The target is a DUF2513 domain-containing protein from Eubacteriales, possibly a single domain of it.

Target sequence: MKLNPDYVRDILLYIEETLDYSTETVTPQHNELWYGKILDEERFKEHNKQQLLYALEILLKENFIECATPPVFNNGNIRNAIIVGLTYSGHDLLDNVRNNTVWNAVKQKAKKIGGISLNTLAKSAGMVTTALMSDPNAIQNLLKGVDNIKGIL

Starting minibinder: SLIPKTIDDLKEAIKELLKDKKLSKSQKKSLDEFFELADEGYDDLSDPEERSRDNSYYYMNEIAFPLDDMGLSYSQKDKIFEAIKEFFEQRLKQ

The two are predicted to dock like this:
């Protein structure tokens, strides 16, 4: 099955929004998410469940999602995960790809450097973000909708 | 939603959730295994020497195996995990 990169970003956004400690001083017990909840969420009702599960499994296996205990797998398939947040890698990727224009550039770069995978998405996110910090005009070109990002990628 | 207060309340809630589901022979065996693990978790979390967050997570992970073999929807499994989580939280608060 091919990784759907938009599902990767959607899962990371959901976990951040659901499990963010920034607004309360409550006990950690209510800041847990059973992995299967993601597959039943209303916001994901139009998502392909197999692709969503596959994206979630890859994020768990590659340590982008922080869990209360190590995720439990059987024959490469997730059996259980108790999610408590994003890891550093999960936060770093998500912070680099929140903007849709930047995200589209990241996906294009990932295709060029080895195809869509979690590793190429993370590498490309760093490359695109670094290039944008080095060239203020790259941001303007992305905002104008001009596909002139060759100097960045 | 109501938090089960005893292991019998938990079992009854799960049986009610599954009352309309036709379970195969192997799925009924998996339900029995689930209840055995829930009993063991309840017993351990009722013992002050075994009561710990780590043991709560251990049983949450162990029940996932038989639960996953019963052909349940993610909505049904989420309700069951939520009930067990809240049930174990009550024991941990002692």
């Amino acid at each position: 099955m091919k990784l759907n990169p938009d599902y990767v970003r959607d899962i990371l956004l959901y976990i951040e929004e659901t499990l963010d400690y920034s607004t309360e001083t409550v006990t950690p017990q209510h800041n847990e998410l059973w992995y299967g909840k993601i597959l039943d969420e209303e916001r994901f009702k139009e998502h392909n469940k197999q692709q969503l599960l596959y994206a979630l499994e890859i994020l768990l296996k590659e340590n982008f999602i922080e869990c209360a205990t190590p995720p439990v797998f059987n024959n490469g398939n997730i059996r259980n995960a108790i999610i408590v947040g994003l890891t550093y890698s999960g936060h770093d990727l998500l912070d680099n790809v929140r903007n849709n224009t930047v995200w589209n550039a990241v996906k294009q770069k990932a295709k060029k450097i080895g195809g869509i995978s979690l590793n190429t998405l993370a590498k490309s996110a760093g490359m695109v973000t670094t290039a944008l910090m080095s060239d203020p005009n790259a941001i303007q070109n992305l905002l104008k909708g001009v596909d002139n990002i060759k100097g960045i990628l | 939603s109501l938090i089960p207060k005893t292991i019998d309340d938990l079992k009854e809630a799960i049986k009610e959730l599954l009352k309309d589901k036709k379970l195969s022979k192997s799925q009924k065996k998996s339900l029995d295994e689930f209840f055995e693990l829930a009993d063991e978790g309840y017993d351990d979390l009722s013992d002050p020497e075994e009561r710990s967050r780590d043991n709560s997570y251990y049983y949450m992970n162990e029940i996932a195996f038989p639960l996953d073999d019963m052909g349940l929807s993610y909505s049904q499994k989420d309700k069951i995990f939520e009930a067990i989580k809240e049930f174990f939280e009550q024991r941990l608060k002692q």

The structures and binding effects described here, however plausible, are computed rather than measured.

Is F81W predicted to improve binding, or is it a liability? It improves predicted binding, and this variant becomes the parent. Phe81, on the binder's fourth helix, lies against the target's Trp34 and Asn80. Tryptophan keeps both contacts and also reaches the target's Ile82, so the larger ring probably covers this patch more fully.

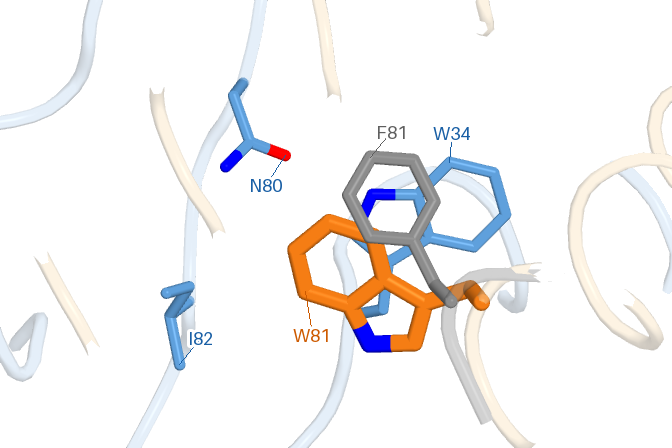
F81W beside the target's Trp34, Asn80 and Ile82, with the old side chain gray, the new one orange and target residues blue. Only one of the repeated predictions is pictured each time, with dashes for its possible hydrogen bonds; the text goes by what most predictions agree on, which may be fewer bonds.

Is the Y74W variant expected to bind less well than the parent? Yes, far less well. The binder's Tyr74, also on helix 4, rests on Gly36 and Leu39 in a target helix. With tryptophan there, the complex cannot be modelled reliably. The double ring may fit poorly against that helix.

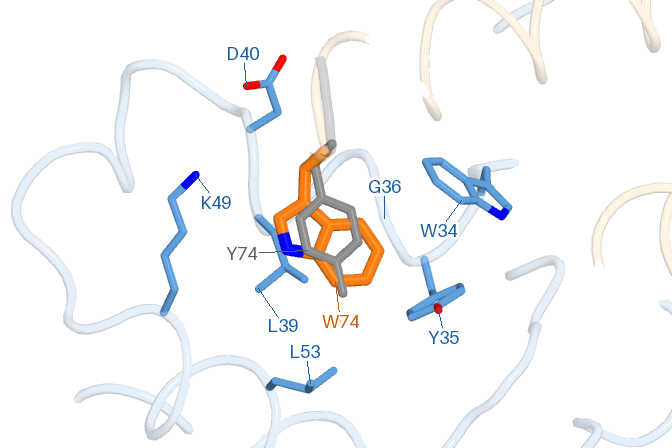
Y74W with the target's Trp34, Tyr35, Gly36, Leu39, Asp40, Lys49 and Leu53.

By the best estimate, does D68V strengthen, weaken or preserve binding? It weakens it sharply, by this estimate. Asp68, on the binder's third helix, forms a salt bridge with Arg79 on a target strand. Valine has no charge to offer the arginine, which may be why no dependable binding arrangement emerges.

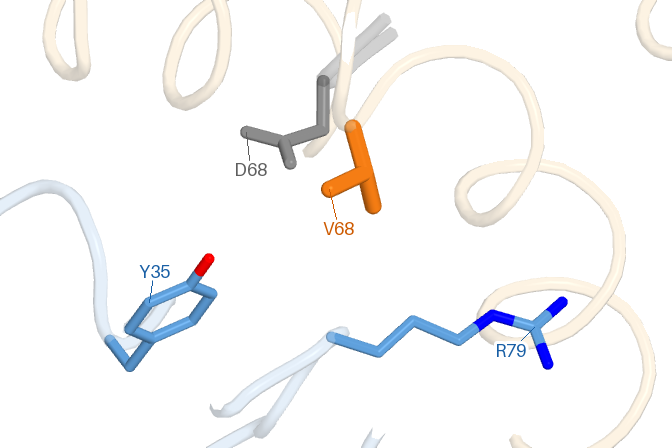
D68V near the target's Tyr35 and Arg79.

Does K85Y help modelled binding, or is it a liability? It's a serious liability in the model. The binder's Lys85, on helix 4, only grazes Glu32 in a target loop, whereas tyrosine lies against it and forms a hydrogen bond. Elsewhere, the binder's Phe65 loses a backbone hydrogen bond to the target's Arg79. Fitting the ring in may shift the binder, though the contacts do not explain so large a drop.

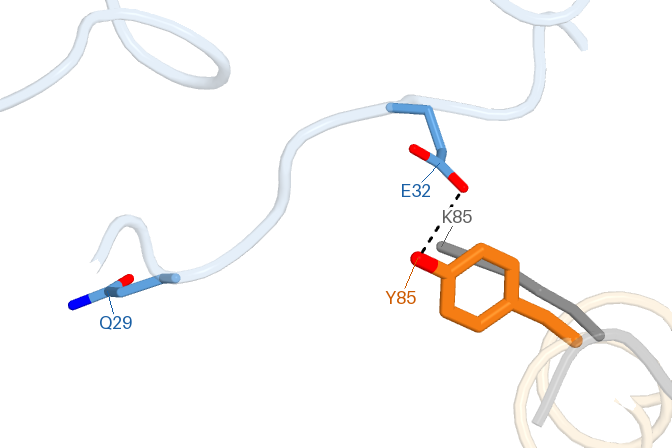
K85Y beside the target's Gln29 and Glu32.

Is the K77M variant predicted to bind less well than the parent? Yes, much less well. Lysine and methionine at this helix 4 position both touch the target's Trp34. But the binder's Phe65 loses the target's Val72, its Asp69 loses a salt bridge to Arg79, and its Trp81 loses Ile82. Lysine's positive charge, which can interact favorably with an aromatic ring, may help seat the whole binder.

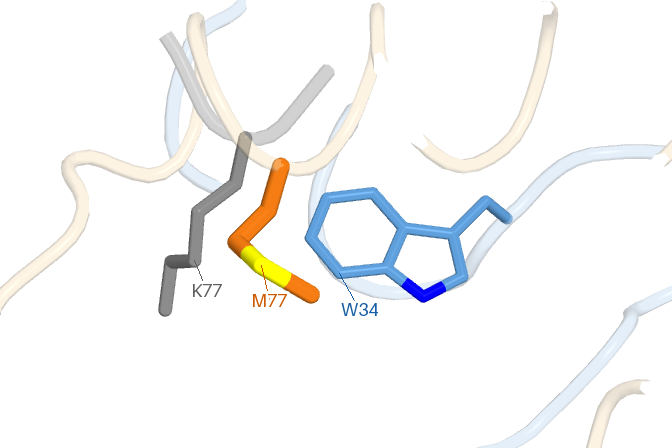
K77M against the target's Trp34.

What is the estimate for K85T: stronger, weaker or preserved binding? Roughly preserved, by this estimate, and the parent stays. Threonine gives up lysine's faint touch on the target's Glu32, and the binder's Glu89 no longer sits near that like charge. The backbone hydrogen bond from the binder's Phe65 to the target's Arg79 disappears here too, so that loss alone is unlikely to explain the tyrosine result.

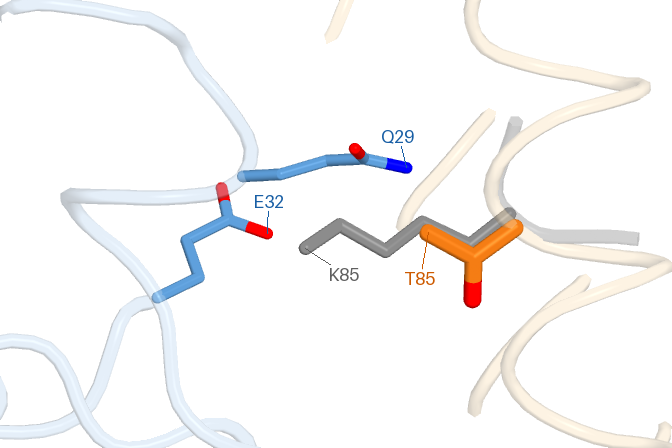
K85T near the target's Gln29 and Glu32.

Is W81E a predicted improvement, or a liability? It's a large predicted liability. The binder's Trp81 spans the target's Trp34, Asn80 and Ile82, and with glutamate the model finds no convincing complex. A smaller, charged side chain probably suits this largely nonpolar patch much less than either aromatic ring.

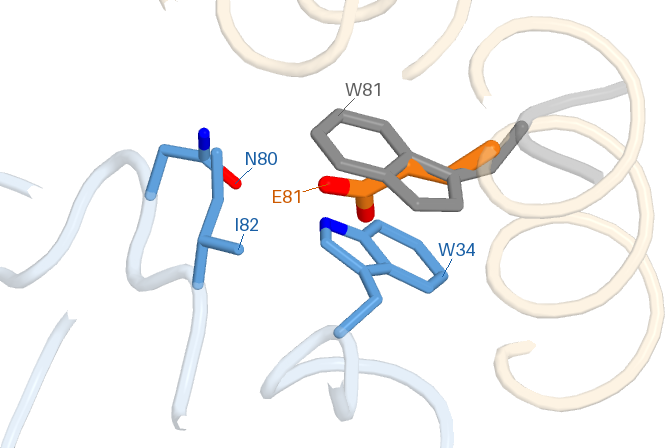
W81E laid onto the parent's pose, with the target's Trp34, Asn80 and Ile82.

Does the F65Y variant bind less well than the parent in the model? Yes, its predicted binding is far weaker. On the binder's helix 3, tyrosine keeps phenylalanine's contacts with the target's Val72 and Arg79, including the backbone hydrogen bond. The binder's Lys85 even gains a hydrogen bond to the backbone of the target's Glu32. These contacts leave the result unexplained, although the added hydroxyl may be hard to accommodate.

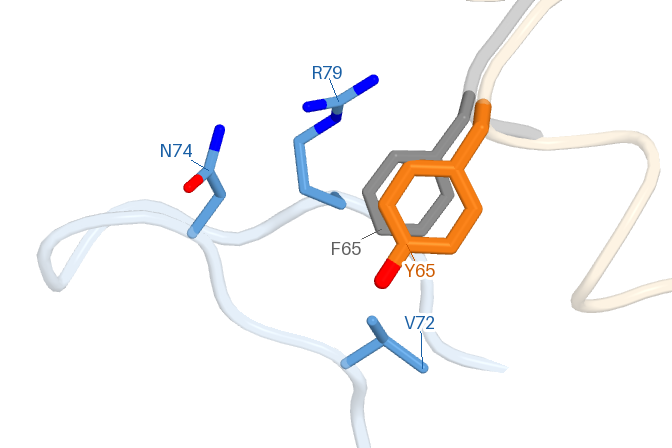
F65Y with the target's Val72, Asn74 and Arg79.

Is Y57M estimated to strengthen, weaken or preserve binding? It weakens it greatly, by this estimate. Tyr57, on the binder's helix 3, hydrogen-bonds to the target's Glu32 and nestles against it and Ala68, Thr69 and Ile82. Methionine has neither the ring nor the hydroxyl, and the variant's position on the target becomes uncertain. Either feature, or both, could be needed.

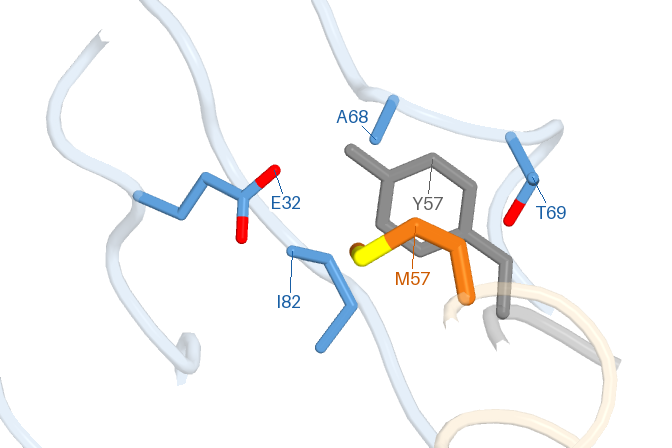
Y57M among the target's Glu32, Ala68, Thr69 and Ile82.

Does I84V improve predicted binding, or count against it? Neither; it's about neutral, and is not kept. Neither isoleucine nor valine at this position on the binder's helix 4 makes lasting contact with the target, so removing one methyl group seems to matter little.

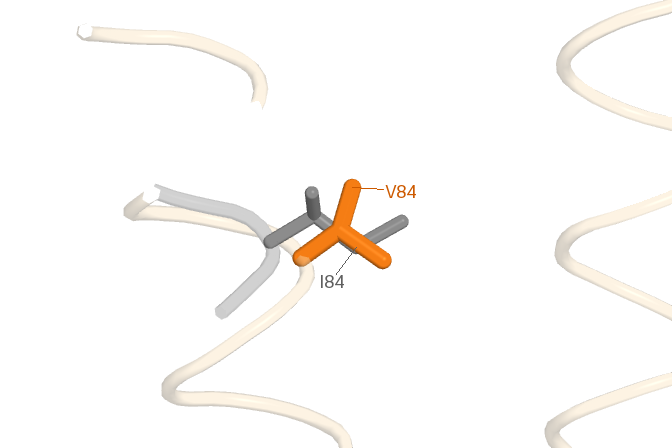
I84V, with no target residue close enough to be drawn.

Is the D78M variant expected to bind less well than the parent? Yes, less well. Asp78, on the binder's helix 4, touches the target's Trp34 and forms a salt bridge with Lys37, but also lies near the like charge of Asp40. Methionine touches all three, and the binder's Asp68 gains packing against the target's Arg79. The charge conflict is gone, but the salt bridge is lost with no polar interaction to replace it, which may account for the decline.

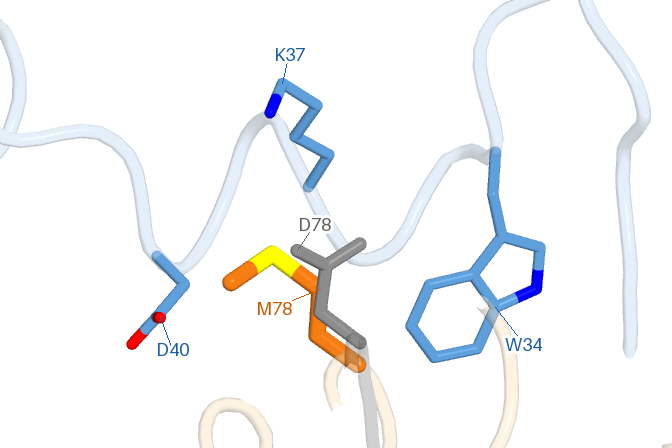
D78M beside the target's Trp34, Lys37 and Asp40.

Going by the estimate, does K77E strengthen, weaken or preserve binding? It weakens it severely, by this estimate. Glutamate reverses the charge of the binder lysine that lies on the target's Trp34, and no trustworthy complex results. Together with the methionine variant, this suggests that the position needs lysine's positive charge as well as its long chain.

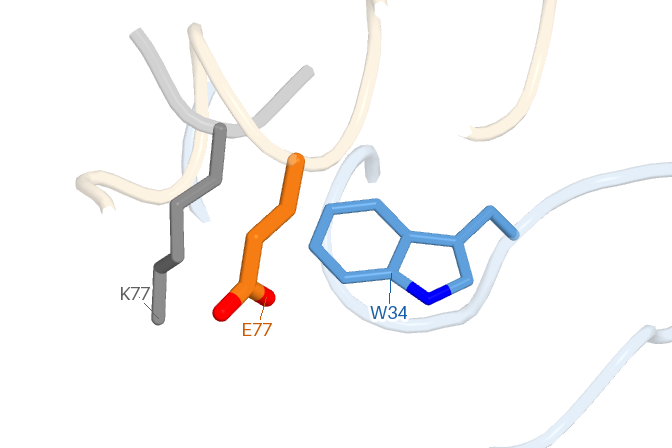
K77E next to the target's Trp34.

Is D78N predicted to improve binding, or is it a liability? It improves predicted binding, and joins F81W in the new parent. Asparagine still touches the target's Trp34 and Lys37, and trades the salt bridge for hydrogen bonds to the backbone of Gly36 and Lys37. The binder's Leu67 also comes to rest on Trp34. Like methionine, asparagine removes the negative charge near the target's Asp40, but it supplies new polar bonds too, which probably makes the difference.

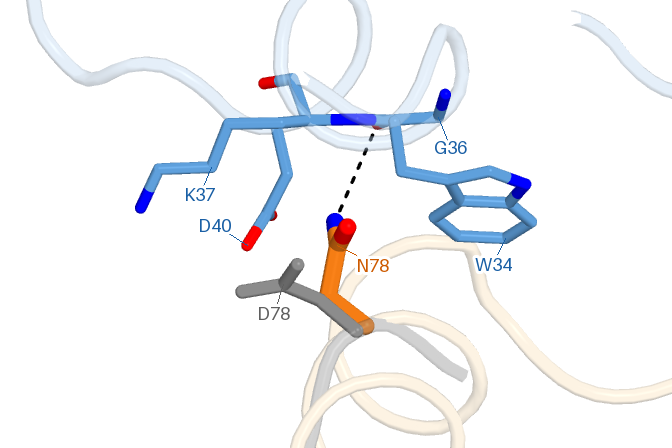
D78N with the target's Trp34, Gly36, Lys37 and Asp40.

Is the M60I variant modelled to bind less well than this parent? Yes, less well. Both side chains, on the binder's helix 3, only brush the target's Asn80 and Ile82. The binder's Lys85 gains contact with the target's Glu32, but its Leu67 leaves Trp34 and its Trp81 leaves Ile82. Branched isoleucine may disturb how these neighbors sit.

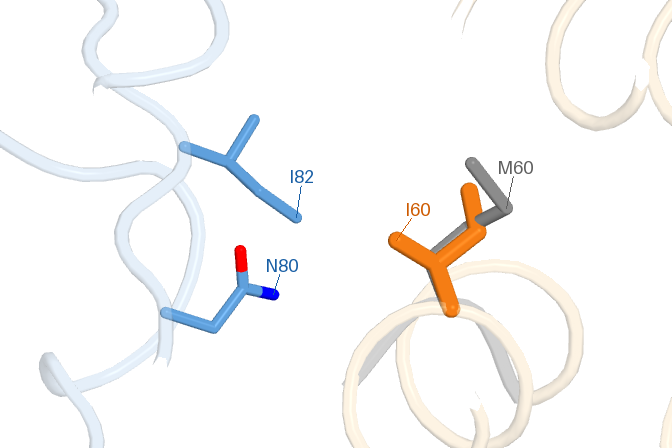
M60I near the target's Asn80 and Ile82.

What does the estimate say of Y74L: does it strengthen, weaken or preserve binding? It weakens it markedly, by this estimate. In this parent, the binder's Tyr74 lies on the target's Tyr35, Gly36 and Leu39. Leucine keeps the last two but exchanges Tyr35 for Asp40, while the binder's Leu67 and Trp81 lose the target's Trp34 and Asn80, respectively. As tryptophan also fares badly, the site seems to favor tyrosine's particular shape or its hydroxyl.

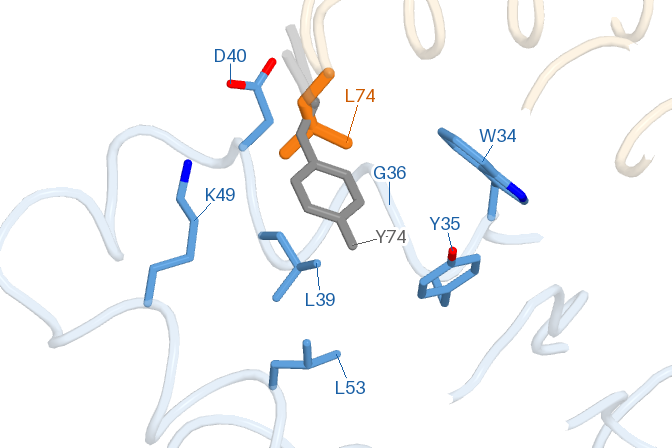
Y74L with the target's Trp34, Tyr35, Gly36, Leu39, Asp40, Lys49 and Leu53.

Does F65I improve modelled binding, or is it a liability? It improves it in the model, and is carried forward. Isoleucine gives up phenylalanine's contact with the target's Val72, but stays against Arg79 and forms a backbone hydrogen bond to it that this parent lacks. The binder's Lys85 gains a salt bridge to the target's Glu32, while its Tyr74 loses the target's Tyr35. Given the tyrosine result at position 65, a compact nonpolar side chain may let the binder settle better here.

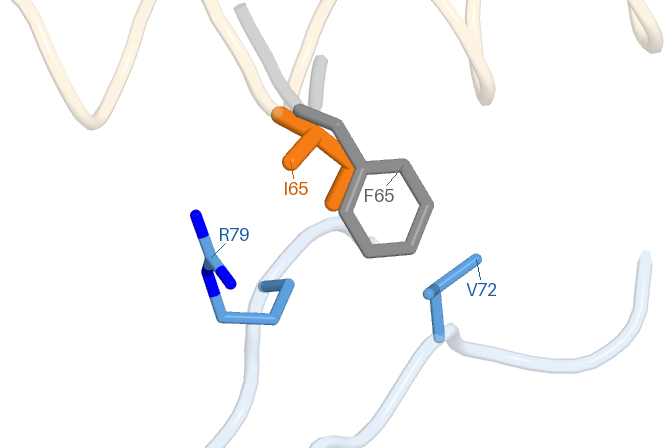
F65I beside the target's Val72 and Arg79.

Is the E82K variant predicted to bind less well than the parent? No, about as well, and the parent is unchanged. Neither glutamate nor lysine at this position on the binder's helix 4 keeps a steady hold on the target, which probably explains why reversing the charge does so little.

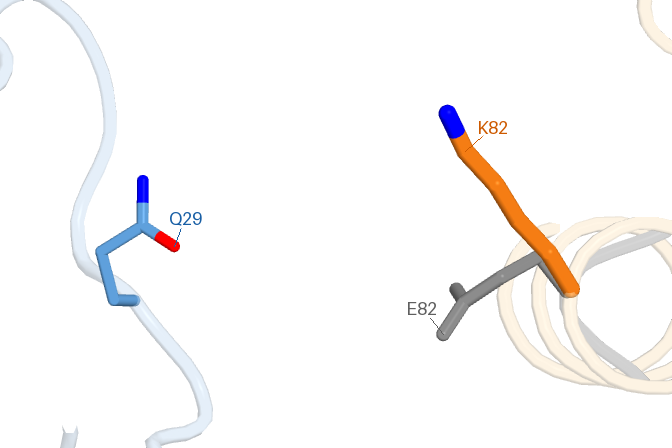
E82K with the target's Gln29.

The best design overall carries F65I+D78N+F81W. It is predicted to bind far better than the starting design, with a confidently modelled interface.

Final sequence: SLIPKTIDDLKEAIKELLKDKKLSKSQKKSLDEFFELADEGYDDLSDPEERSRDNSYYYMNEIAIPLDDMGLSYSQKNKIWEAIKEFFEQRLKQ

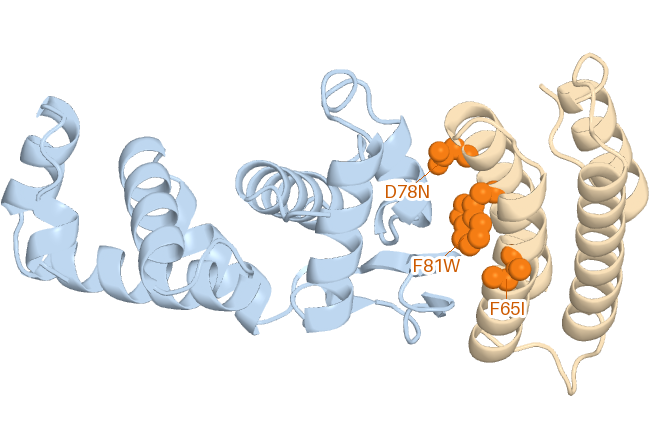
The whole final complex, with the target pale blue, the binder pale orange and the side chains that differ from the start as orange spheres.

What does this target want from a binder? The predictions favor surrounding the target's Trp34 with a large aromatic at binder position 81, lysine at 77 and a small neutral hydrogen-bonding residue at 78, helped by Leu67. They favor tyrosine at 74, against the target's Gly36 and Leu39, and at 57, between the target's Glu32 and Ile82. The target's Arg79 is best met by the binder's Asp68 and Asp69, with a compact nonpolar side chain at 65. The binder's Asn61 and Ala64 contact the target's Asn80, and its Lys85 pairs with Glu32, though neither 61 nor 64 is varied here and threonine at 85 is tolerated in an earlier parent.

The predictions argue against replacing either tyrosine, removing the charge at binder position 68 or 77, and placing glutamate at 81, methionine at 78, isoleucine at 60 or tyrosine at 65 or 85. The edits at 82 and 84, which lack steady target contact, make little predicted difference. An added contact is not enough in itself, since several variants gain one and are still predicted to bind less well.